# Mutating a nanobody against an IrrE N-terminal-like protein

The target is an IrrE N-terminal-like domain-containing protein from Gammaproteobacteria, possibly one domain of a longer chain. The site combines several helices with neighbouring loops. Our binder is a 124-residue nanobody with three variable loops, CDR1 to CDR3.

Target sequence: MEKAINTILNFFDEISLPYQLVHLDDKTFLPGIKIDNGGLLIDTEKLLHPGDLLHEAGHIAINPPADRTELSGDMKYAGHTGAEETAAIAWSYAACKYINLDVTVLFHKEGYKGGSSNMIDAFESGGGFGFPLLQYWQMCEANGTPEGYPKMKVWLRSN

Starting nanobody: QVQLVESGGGLVQAGDSLRVSCAGSGFTFSDYVMGWFRQAPGKEREFVASIFDDDFPFYADSVRGRFTISRDNAESMMYLQMNSLKPEDTAVYYCAAVFFEKDDGLYRPRGIYWGQGTQVTVSS

Modelled complex:
Amino acid sequence: MEKAINTILNFFDEISLPYQLVHLDDKTFLPGIKIDNGGLLIDTEKLLHPGDLLHEAGHIAINPPADRTELSGDMKYAGHTGAEETAAIAWSYAACKYINLDVTVLFHKEGYKGGSSNMIDAFESGGGFGFPLLQYWQMCEANGTPEGYPKMKVWLRSN
Amino acid sequence: QVQLVESGGGLVQAGDSLRVSCAGSGFTFSDYVMGWFRQAPGKEREFVASIFDDDFPFYADSVRGRFTISRDNAESMMYLQMNSLKPEDTAVYYCAAVFFEKDDGLYRPRGIYWGQGTQVTVSS
Repeated sequence: MEKAINTILNFFDEISLPYQLVHLDDKTFLPGIKIDNGGLLIDTEKLLHPGDLLHEAGHIAINPPADRTELSGDMKYAGHTGAEETAAIAWSYAACKYINLDVTVLFHKEGYKGGSSNMIDAFESGGGFGFPLLQYWQMCEANGTPEGYPKMKVWLRSN
Repeated sequence: QVQLVESGGGLVQAGDSLRVSCAGSGFTFSDYVMGWFRQAPGKEREFVASIFDDDFPFYADSVRGRFTISRDNAESMMYLQMNSLKPEDTAVYYCAAVFFEKDDGLYRPRGIYWGQGTQVTVSS
């Protein structure tokens, strides 16, 4: 657990994704994680699944910079779409590959309503969704080439 | 249970058109991200086209301008119209969908589901 958290936080530092280590008094939808003002508030004592950090980071990363300051746990979820969700997952999978994190840390058995092994099989066979959106936003090239997804060109979406 | 069934594959000549179809059951079509992937012998499965929850389509560069994805949510059907077919389009074509759980007030993907595939063969 601690090694995975440190690996993920080092990645956030590398890509300049904002976060703060805090104590969270209120319940959160994901234990130990809250999106606030376009960054992550992380309570490492309450965090159950380190891979959830990558998933939430994905939501921040795929939003334009102009919209990030409006991102909070409640407000962005009200506008949350299936398209946004698939893009965030594709981003988080690419992050796992980049930092050499075991994909079962991201797709953990208590996540995705029991679908984690299905998600792993899909992404590992080249059949994951979401990367076309990342490509459309100029964050990666098409899969099927050495320079294509899951390799990323940029980690934070620009306008 | 989510089920996806492809149909419409066959043997055609280069330059021909073909339409493949995907029938879905066990879910509300309009709520899901769906698409087509293909796999040629000895190659990895590759993305062909997708259609998102607002029916906005995306295409692989190799098929853009030749293929058209569409969805009839009322009939639970997805289509891929393939025009100007080339021998390099020969593959098994798979329908796929991302299933989301939305009872929690959030979209949480539950898995990616595949059909069994339909063979498209383009002879020169």

Numbering runs sequentially along each chain, without an antibody scheme. Nothing here has been made or tested; all structures and binding effects are computed. Every mutation is in the binder, and each mutant is built on, and compared with, the best design so far.

## Phe58Leu + Pro109Leu + Gly111Asp

Phe58 in CDR2 rests on target Pro132, Leu133 and Tyr136. In CDR3, Pro109 meets target Glu85, Ile89 and Tyr112, while Gly111 only grazes the surface. Predicted binding improves, and all three mutations are carried forward.

Leu58 keeps the same partners. Leu109 trades target Tyr112 for Met119 and makes a backbone hydrogen bond to Glu85, plausibly using the amide hydrogen that proline lacks. Asp111 hydrogen-bonds to target Asn118. We cannot yet divide the credit.

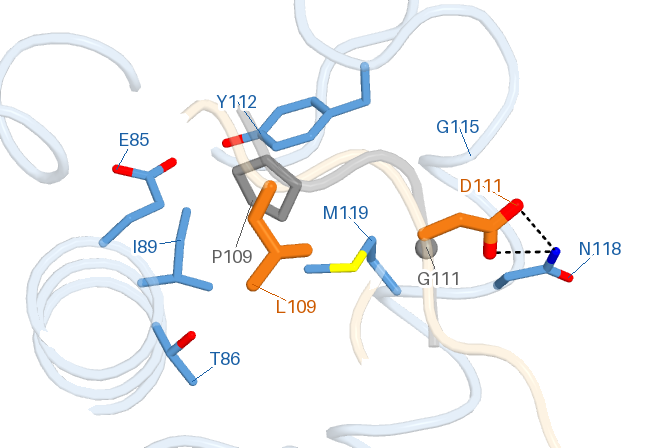
Pro109Leu and Gly111Asp near target Glu85, Ile89, Asn118 and Met119, with old side chains gray, new ones orange and target residues blue. In every panel, a dashed line is a polar contact in that particular model; some don't hold up in repeat predictions, and the text doesn't count them.

## Phe52Tyr

Phe52 in CDR2 lies against target Ala83 and Leu133. I'd call this a predicted winner, and it joins the best design so far.

Tyrosine touches the same residues, so the contacts do not explain the gain. Its hydroxyl may simply suit a partly exposed position.

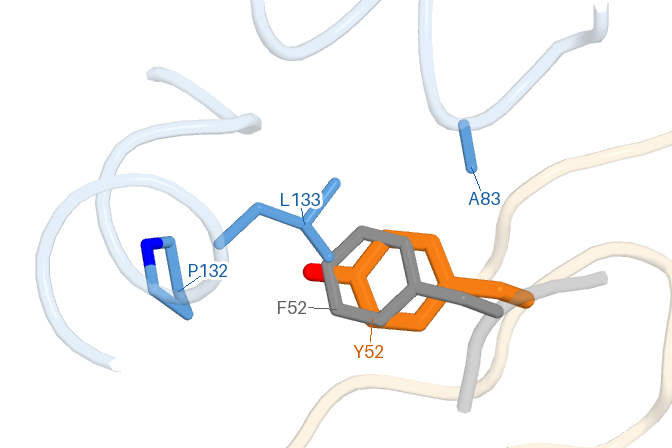
Phe52Tyr beside target Ala83, Pro132 and Leu133.

## Val98Phe + Phe100Leu + Ile112Phe

Within CDR3, Val98 touches target Phe129, Phe100 covers target Gly82 and Glu85, and Ile112 contacts target Met119 and Phe129. Computed binding falls sharply, so the mutant is dropped.

Phe98 still reaches target Phe129, but Leu100 loses Glu85, and Phe112 moves to Asn118 and Ala122. Binder Val33 also loses target Phe129. The added rings may crowd this patch, though no single mutation can be blamed.

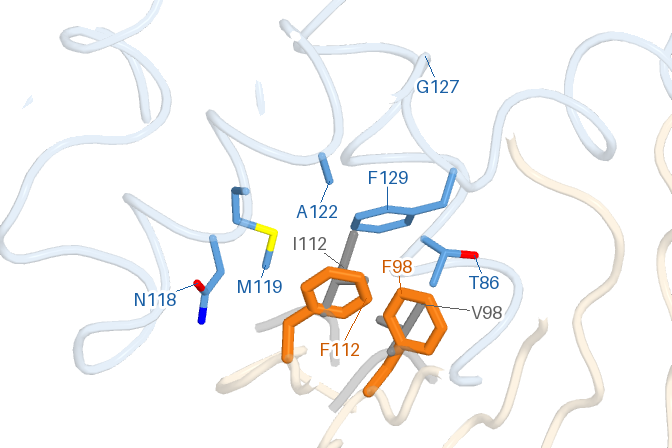
Ile112Phe and Val98Phe near target Asn118, Met119, Ala122 and Phe129.

## Val98Phe

Now only Val98, which sits against target Phe129, is changed. The mutation is expected to make the binder less potent, and valine stays.

The ring adds contacts with target Thr86 and Gly128, but binder Leu109 loses its packing against target Glu85. A bulky residue here probably disturbs the seating of the rest of CDR3.

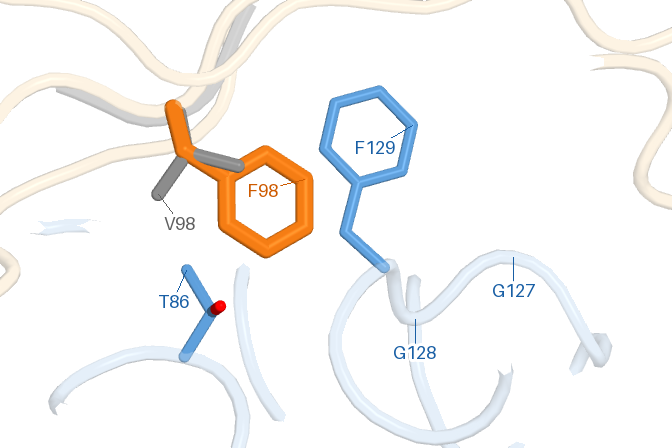
Val98Phe among target Thr86, Gly127, Gly128 and Phe129.

## Phe100Tyr

Phe100 lies over target Gly82 and Glu85. Modelled with the target, the tyrosine variant seems a weaker binder and is set aside.

Tyr100 gains hydrogen bonds to target Thr86 and the Gly82 backbone. However, binder Asp53 loses its own bond to that backbone, and binder Glu101 loses a salt bridge to target Lys113. The new bonds may not repay those losses.

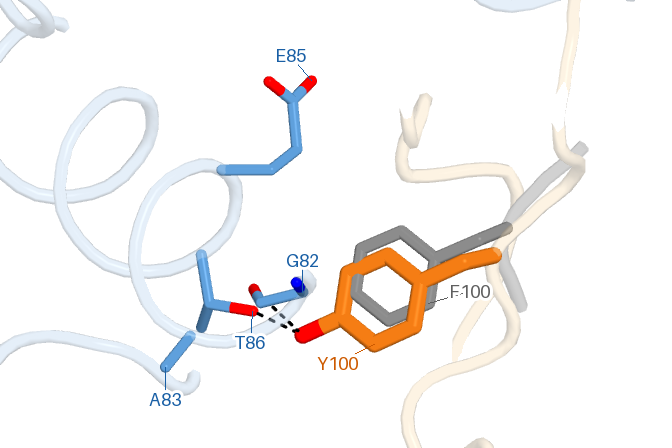
Phe100Tyr beside target Gly82, Glu85 and Thr86.

## Asp111Ser

Asp111 touches target Gly115 and hydrogen-bonds to target Asn118. Introducing serine lowers the predicted affinity, so aspartate remains.

Ser111 still touches target Asn118, but loses the hydrogen bond and the Gly115 contact. Aspartate's longer reach likely suits this polar spot, suggesting that it contributed to the first mutant's gain.

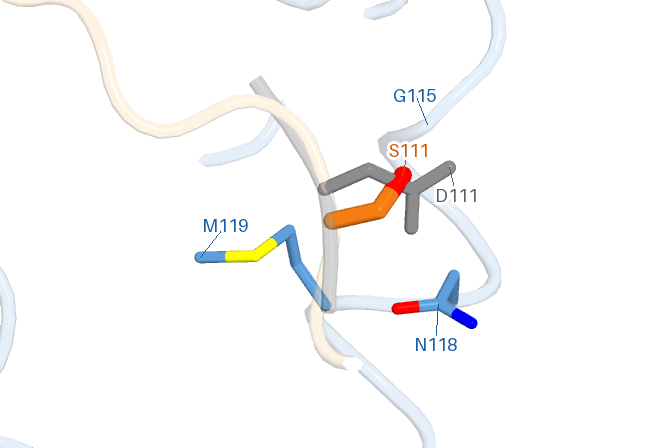
Asp111Ser near target Gly115, Asn118 and Met119.

## Ser50Trp + Phe56Ile + Leu109Tyr

In CDR2, Ser50 brushes target Phe129 and Pro132, and Phe56 leans on target Tyr136. Leu109 nestles against target Glu85, Ile89 and Met119. Predicted binding is badly impaired, and none of these mutations is kept.

The nanobody shifts on the target. Trp50 contacts target Thr86, Phe129 and Pro132, while binder Val33, Phe37 and Ala96 all lose Phe129. Ile56 makes no lasting contact, and Tyr109 moves to target Lys113. The larger side chains may not fit the original arrangement.

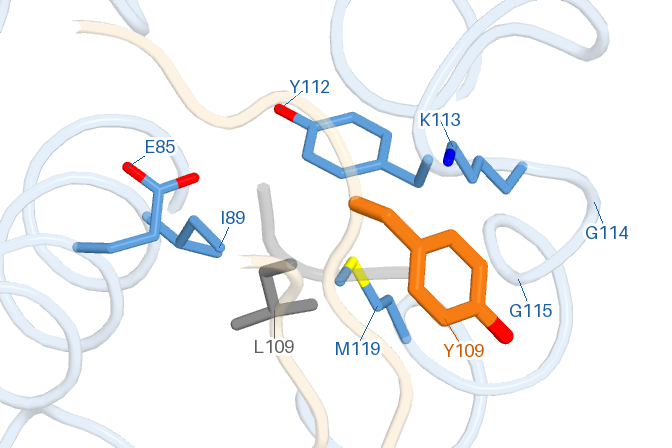
Leu109Tyr with target Glu85, Ile89, Lys113 and Met119.

## Phe100Leu + Asp103Ile + Leu106Arg

Along CDR3, Phe100 covers target Gly82 and Glu85, Asp103 skims target Phe29, and Leu106 touches target Met75, Lys76 and His80. I'd call the trio a predicted winner, and it becomes the best design so far.

Leu100 keeps both partners, and Ile103 gives target Phe29 a nonpolar neighbour. Arg106 lies along target Phe29, Met75 and His80 and forms a salt bridge with Glu56. Better coverage of Phe29 and the charge pairing are both plausible contributors, but neither is isolated.

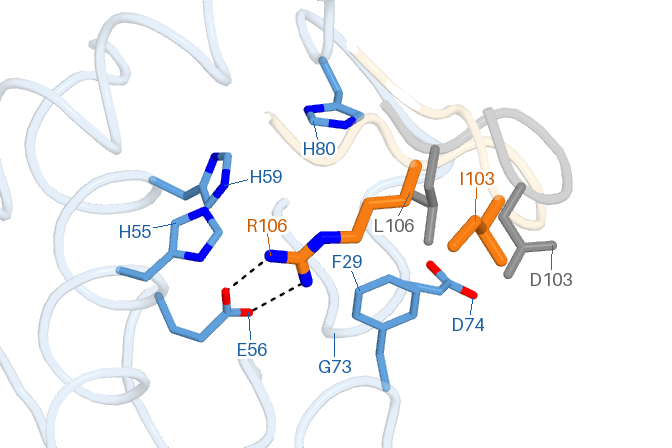
Leu106Arg and Asp103Ile near target Phe29, Glu56 and His80.

## Leu109Glu

Leu109 now contacts target Glu85, Thr86, Ile89 and Met119, with a backbone hydrogen bond to Glu85. Computed binding goes down with glutamate, and leucine is retained.

Glu109 abandons these partners for a salt bridge with target Lys113, while binder Glu101 loses its bridge to that lysine. A carboxylate probably fits poorly in a largely nonpolar hollow bordered by another glutamate.

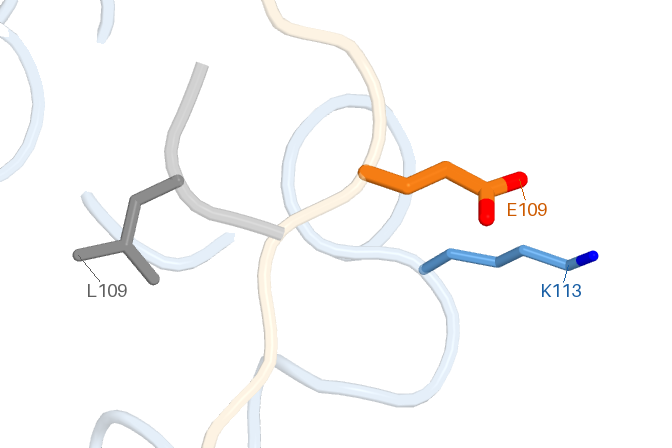
Leu109Glu near target Lys113, with the old binder laid onto the new pose.

## Arg106Lys

Arg106 touches target Phe29, Met75 and His80 and pairs with Glu56. Lysine is expected to leave the binder about equally potent, so arginine stays.

Lys106 loses those contacts and only grazes target Gly73, Asp74 and Tyr77. The salt bridge therefore seems dispensable, a warning against crediting it for the earlier gain.

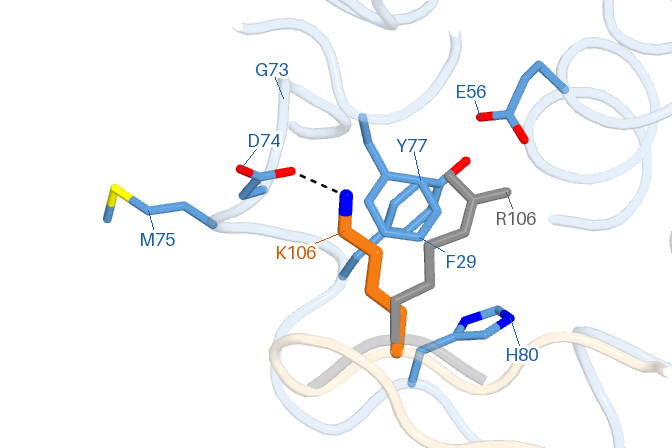
Arg106Lys among target Phe29, Glu56, Asp74, Met75 and His80.

## Gly105Met

Gly105 in CDR3 makes only glancing contact with target Met75 and His80. The modelled mutant seems no different as a binder and is not carried forward.

Met105 reaches target Lys76. Touching a flexible, probably exposed lysine may bury too little nonpolar surface to matter.

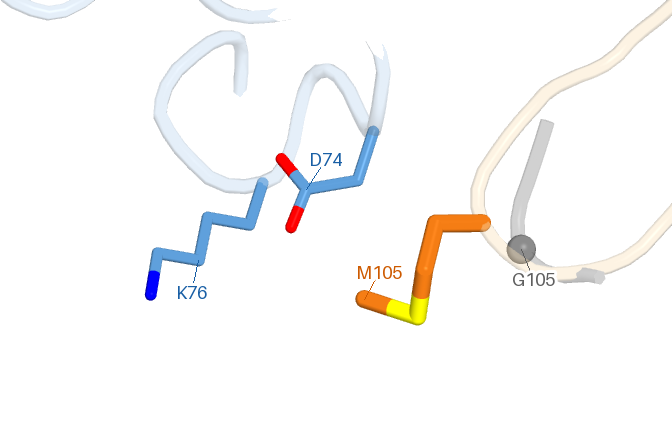
Gly105Met beside target Asp74 and Lys76.

## Ser50Thr + Leu109Arg + Asp111Leu

Ser50 touches target Phe129, Leu109 fills the hollow by target Ile89 and Met119, and Asp111 bonds to target Asn118. Together these mutations greatly lower the predicted affinity and are discarded.

Thr50 contacts target Pro132 instead, Arg109 moves out to target Lys113, and Leu111 keeps only target Gly115. The losses at 109 and 111 echo the single mutants there, so both probably contribute.

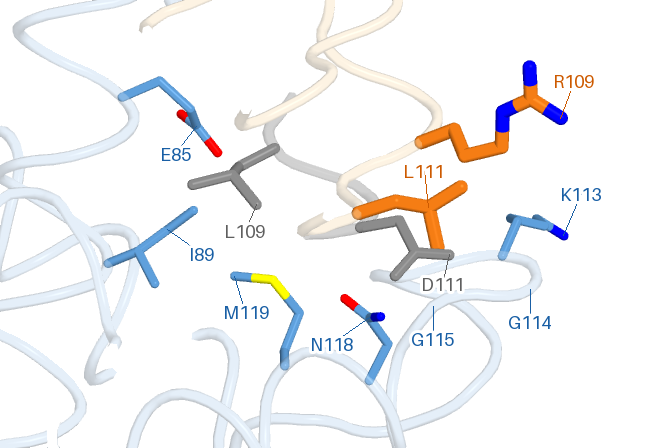
Asp111Leu and Leu109Arg near target Ile89, Lys113, Asn118 and Met119.

## Gly35Ile + Leu100Phe + Ile112Pro

Gly35 in CDR1 scarcely reaches target Phe129. Leu100 covers target Gly82 and Glu85, and Ile112 here touches target Met119 and Ala122. Predicted binding is severely impaired, so the best design so far stands.

Ile35 and Pro112 both contact target Phe129, while binder Val33 loses it and position 112 leaves its former partners. Phe100 adds target Thr86. Crowding around Phe129 or proline's backbone constraint could be responsible; Phe100 was tolerated in earlier designs.

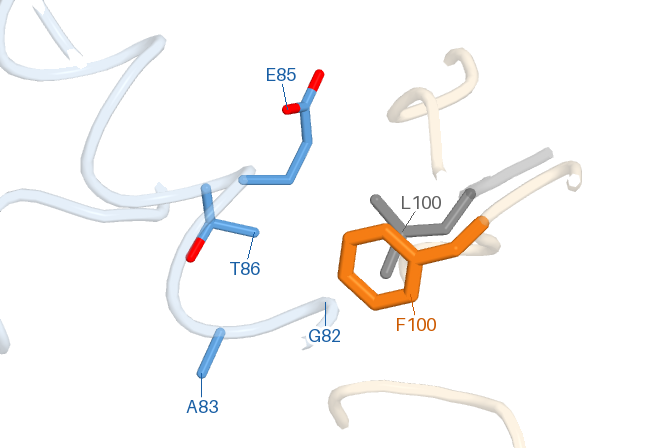
Leu100Phe beside target Gly82, Glu85 and Thr86.

## Tyr107Thr

Tyr107 in CDR3 spans target His80, Thr81, Gly82 and Glu85, and its backbone hydrogen-bonds to His80. I'd call threonine roughly neutral for predicted binding, and it is not adopted.

Thr107 keeps the backbone bond but packs only against target Thr81. The aromatic ring apparently offers little net benefit.

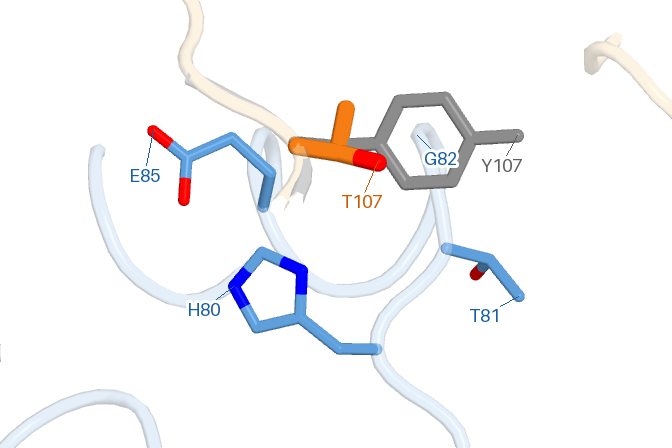
Tyr107Thr along target His80, Thr81, Gly82 and Glu85.

## Tyr107Ile

The same tyrosine, lying across target His80 to Gly82 and Glu85, now becomes isoleucine. Computed binding goes up, giving a new best design so far.

Ile107 keeps all of tyrosine's partners and the backbone bond. Binder Asp53 also gains hydrogen bonds to the backbone of target Gly82 and Ala83. Isoleucine may preserve packing that threonine loses while leaving more room than tyrosine does.

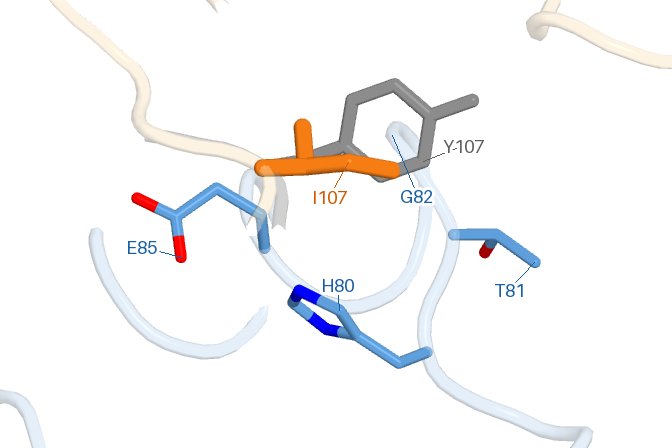
Tyr107Ile along target His80, Thr81, Gly82 and Glu85.

## Val33Asn + Tyr52Trp + Arg110Ser

Val33 in CDR1 touches target Phe129, and Tyr52 meets target Ala83 and Leu133. Arg110 in CDR3 bonds to the backbone of target Gly111 and lies along Tyr112 and Lys113, despite the lysine's like charge. This combination is expected to make the binder less potent and is dropped.

Trp52 adds target Thr86 and Phe129, but Asn33 and Ser110 hardly engage the target. Their lost contacts may outweigh anything the larger ring offers.

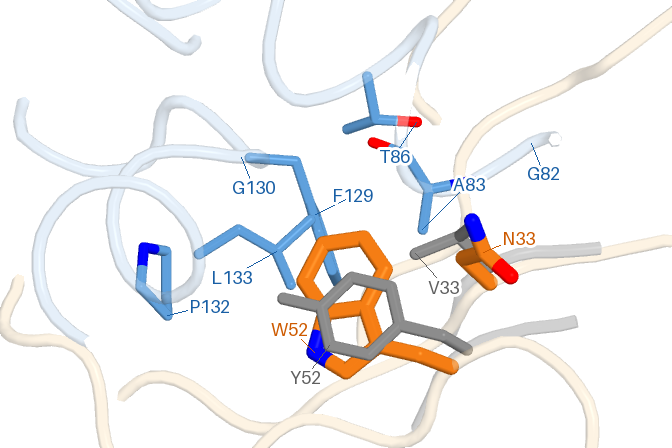
Tyr52Trp and Val33Asn near target Ala83, Thr86, Phe129 and Leu133.

## Val33Pro + Leu58Phe + Gly105Met

Val33 contacts target Phe129, Leu58 rests on target Pro132, Leu133 and Tyr136, and Gly105 makes little contact. The modelled mutant seems a weaker binder and is not kept.

Pro33 trades target Phe129 for Thr86, Phe58 loses target Pro132, and Met105 again reaches target Lys76. Since Gly105Met was neutral alone in an earlier design, the other two mutations are likelier causes.

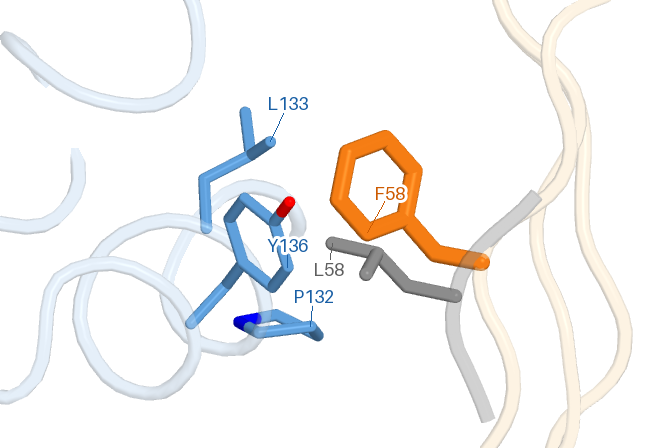
Leu58Phe against target Pro132, Leu133 and Tyr136.

## The final design

The best design overall carries Phe52Tyr + Phe58Leu + Phe100Leu + Asp103Ile + Leu106Arg + Tyr107Ile + Pro109Leu + Gly111Asp. It is predicted to bind far better than the starting nanobody, and its interface is modelled with confidence.

Final sequence: QVQLVESGGGLVQAGDSLRVSCAGSGFTFSDYVMGWFRQAPGKEREFVASIYDDDFPLYADSVRGRFTISRDNAESMMYLQMNSLKPEDTAVYYCAAVFLEKIDGRIRLRDIYWGQGTQVTVSS

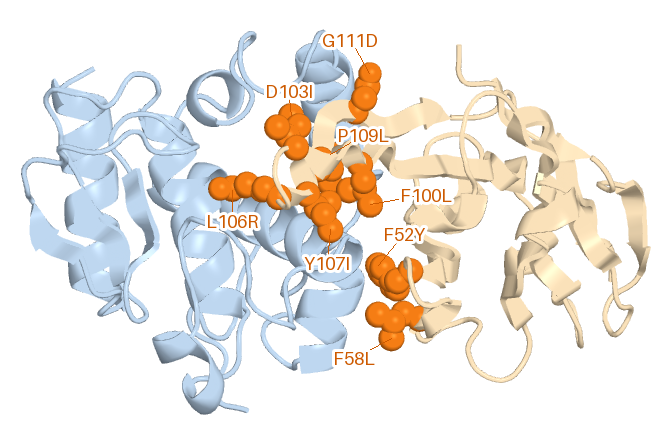
The whole final complex, with the target pale blue, the binder pale orange and side chains that differ from the start as orange spheres.

## What this target wants from a binder

The predictions favor a snug nonpolar surround for target Phe129, supplied by binder Val33, Phe37, Ala96, Val98 and Ile112. Nearby, binder Phe47, Tyr52, Phe56 and Leu58 cover the target's surface from Phe131 to Tyr136, with tyrosine preferred to phenylalanine at 52.

In CDR3, they favor leucine at 109 against target Ile89 and Met119, isoleucine at 107 along target His80 to Gly82, and a nonpolar side chain at 100. Binder Ile103 covers target Phe29, though its contribution is not isolated. Among polar contacts, binder Asp111 with target Asn118 has the most direct support. Position 106 accepts arginine or lysine, and 105 accepts glycine or methionine.

The predictions argue against extra bulk at 98, a hydroxyl on a ring at 100, serine at 111 and glutamate at 109. Tyrosine and arginine at 109 also leave the hollow, although they appear only alongside other mutations. Here, a new contact can come with weaker predicted binding, so check which existing contacts are lost in making it.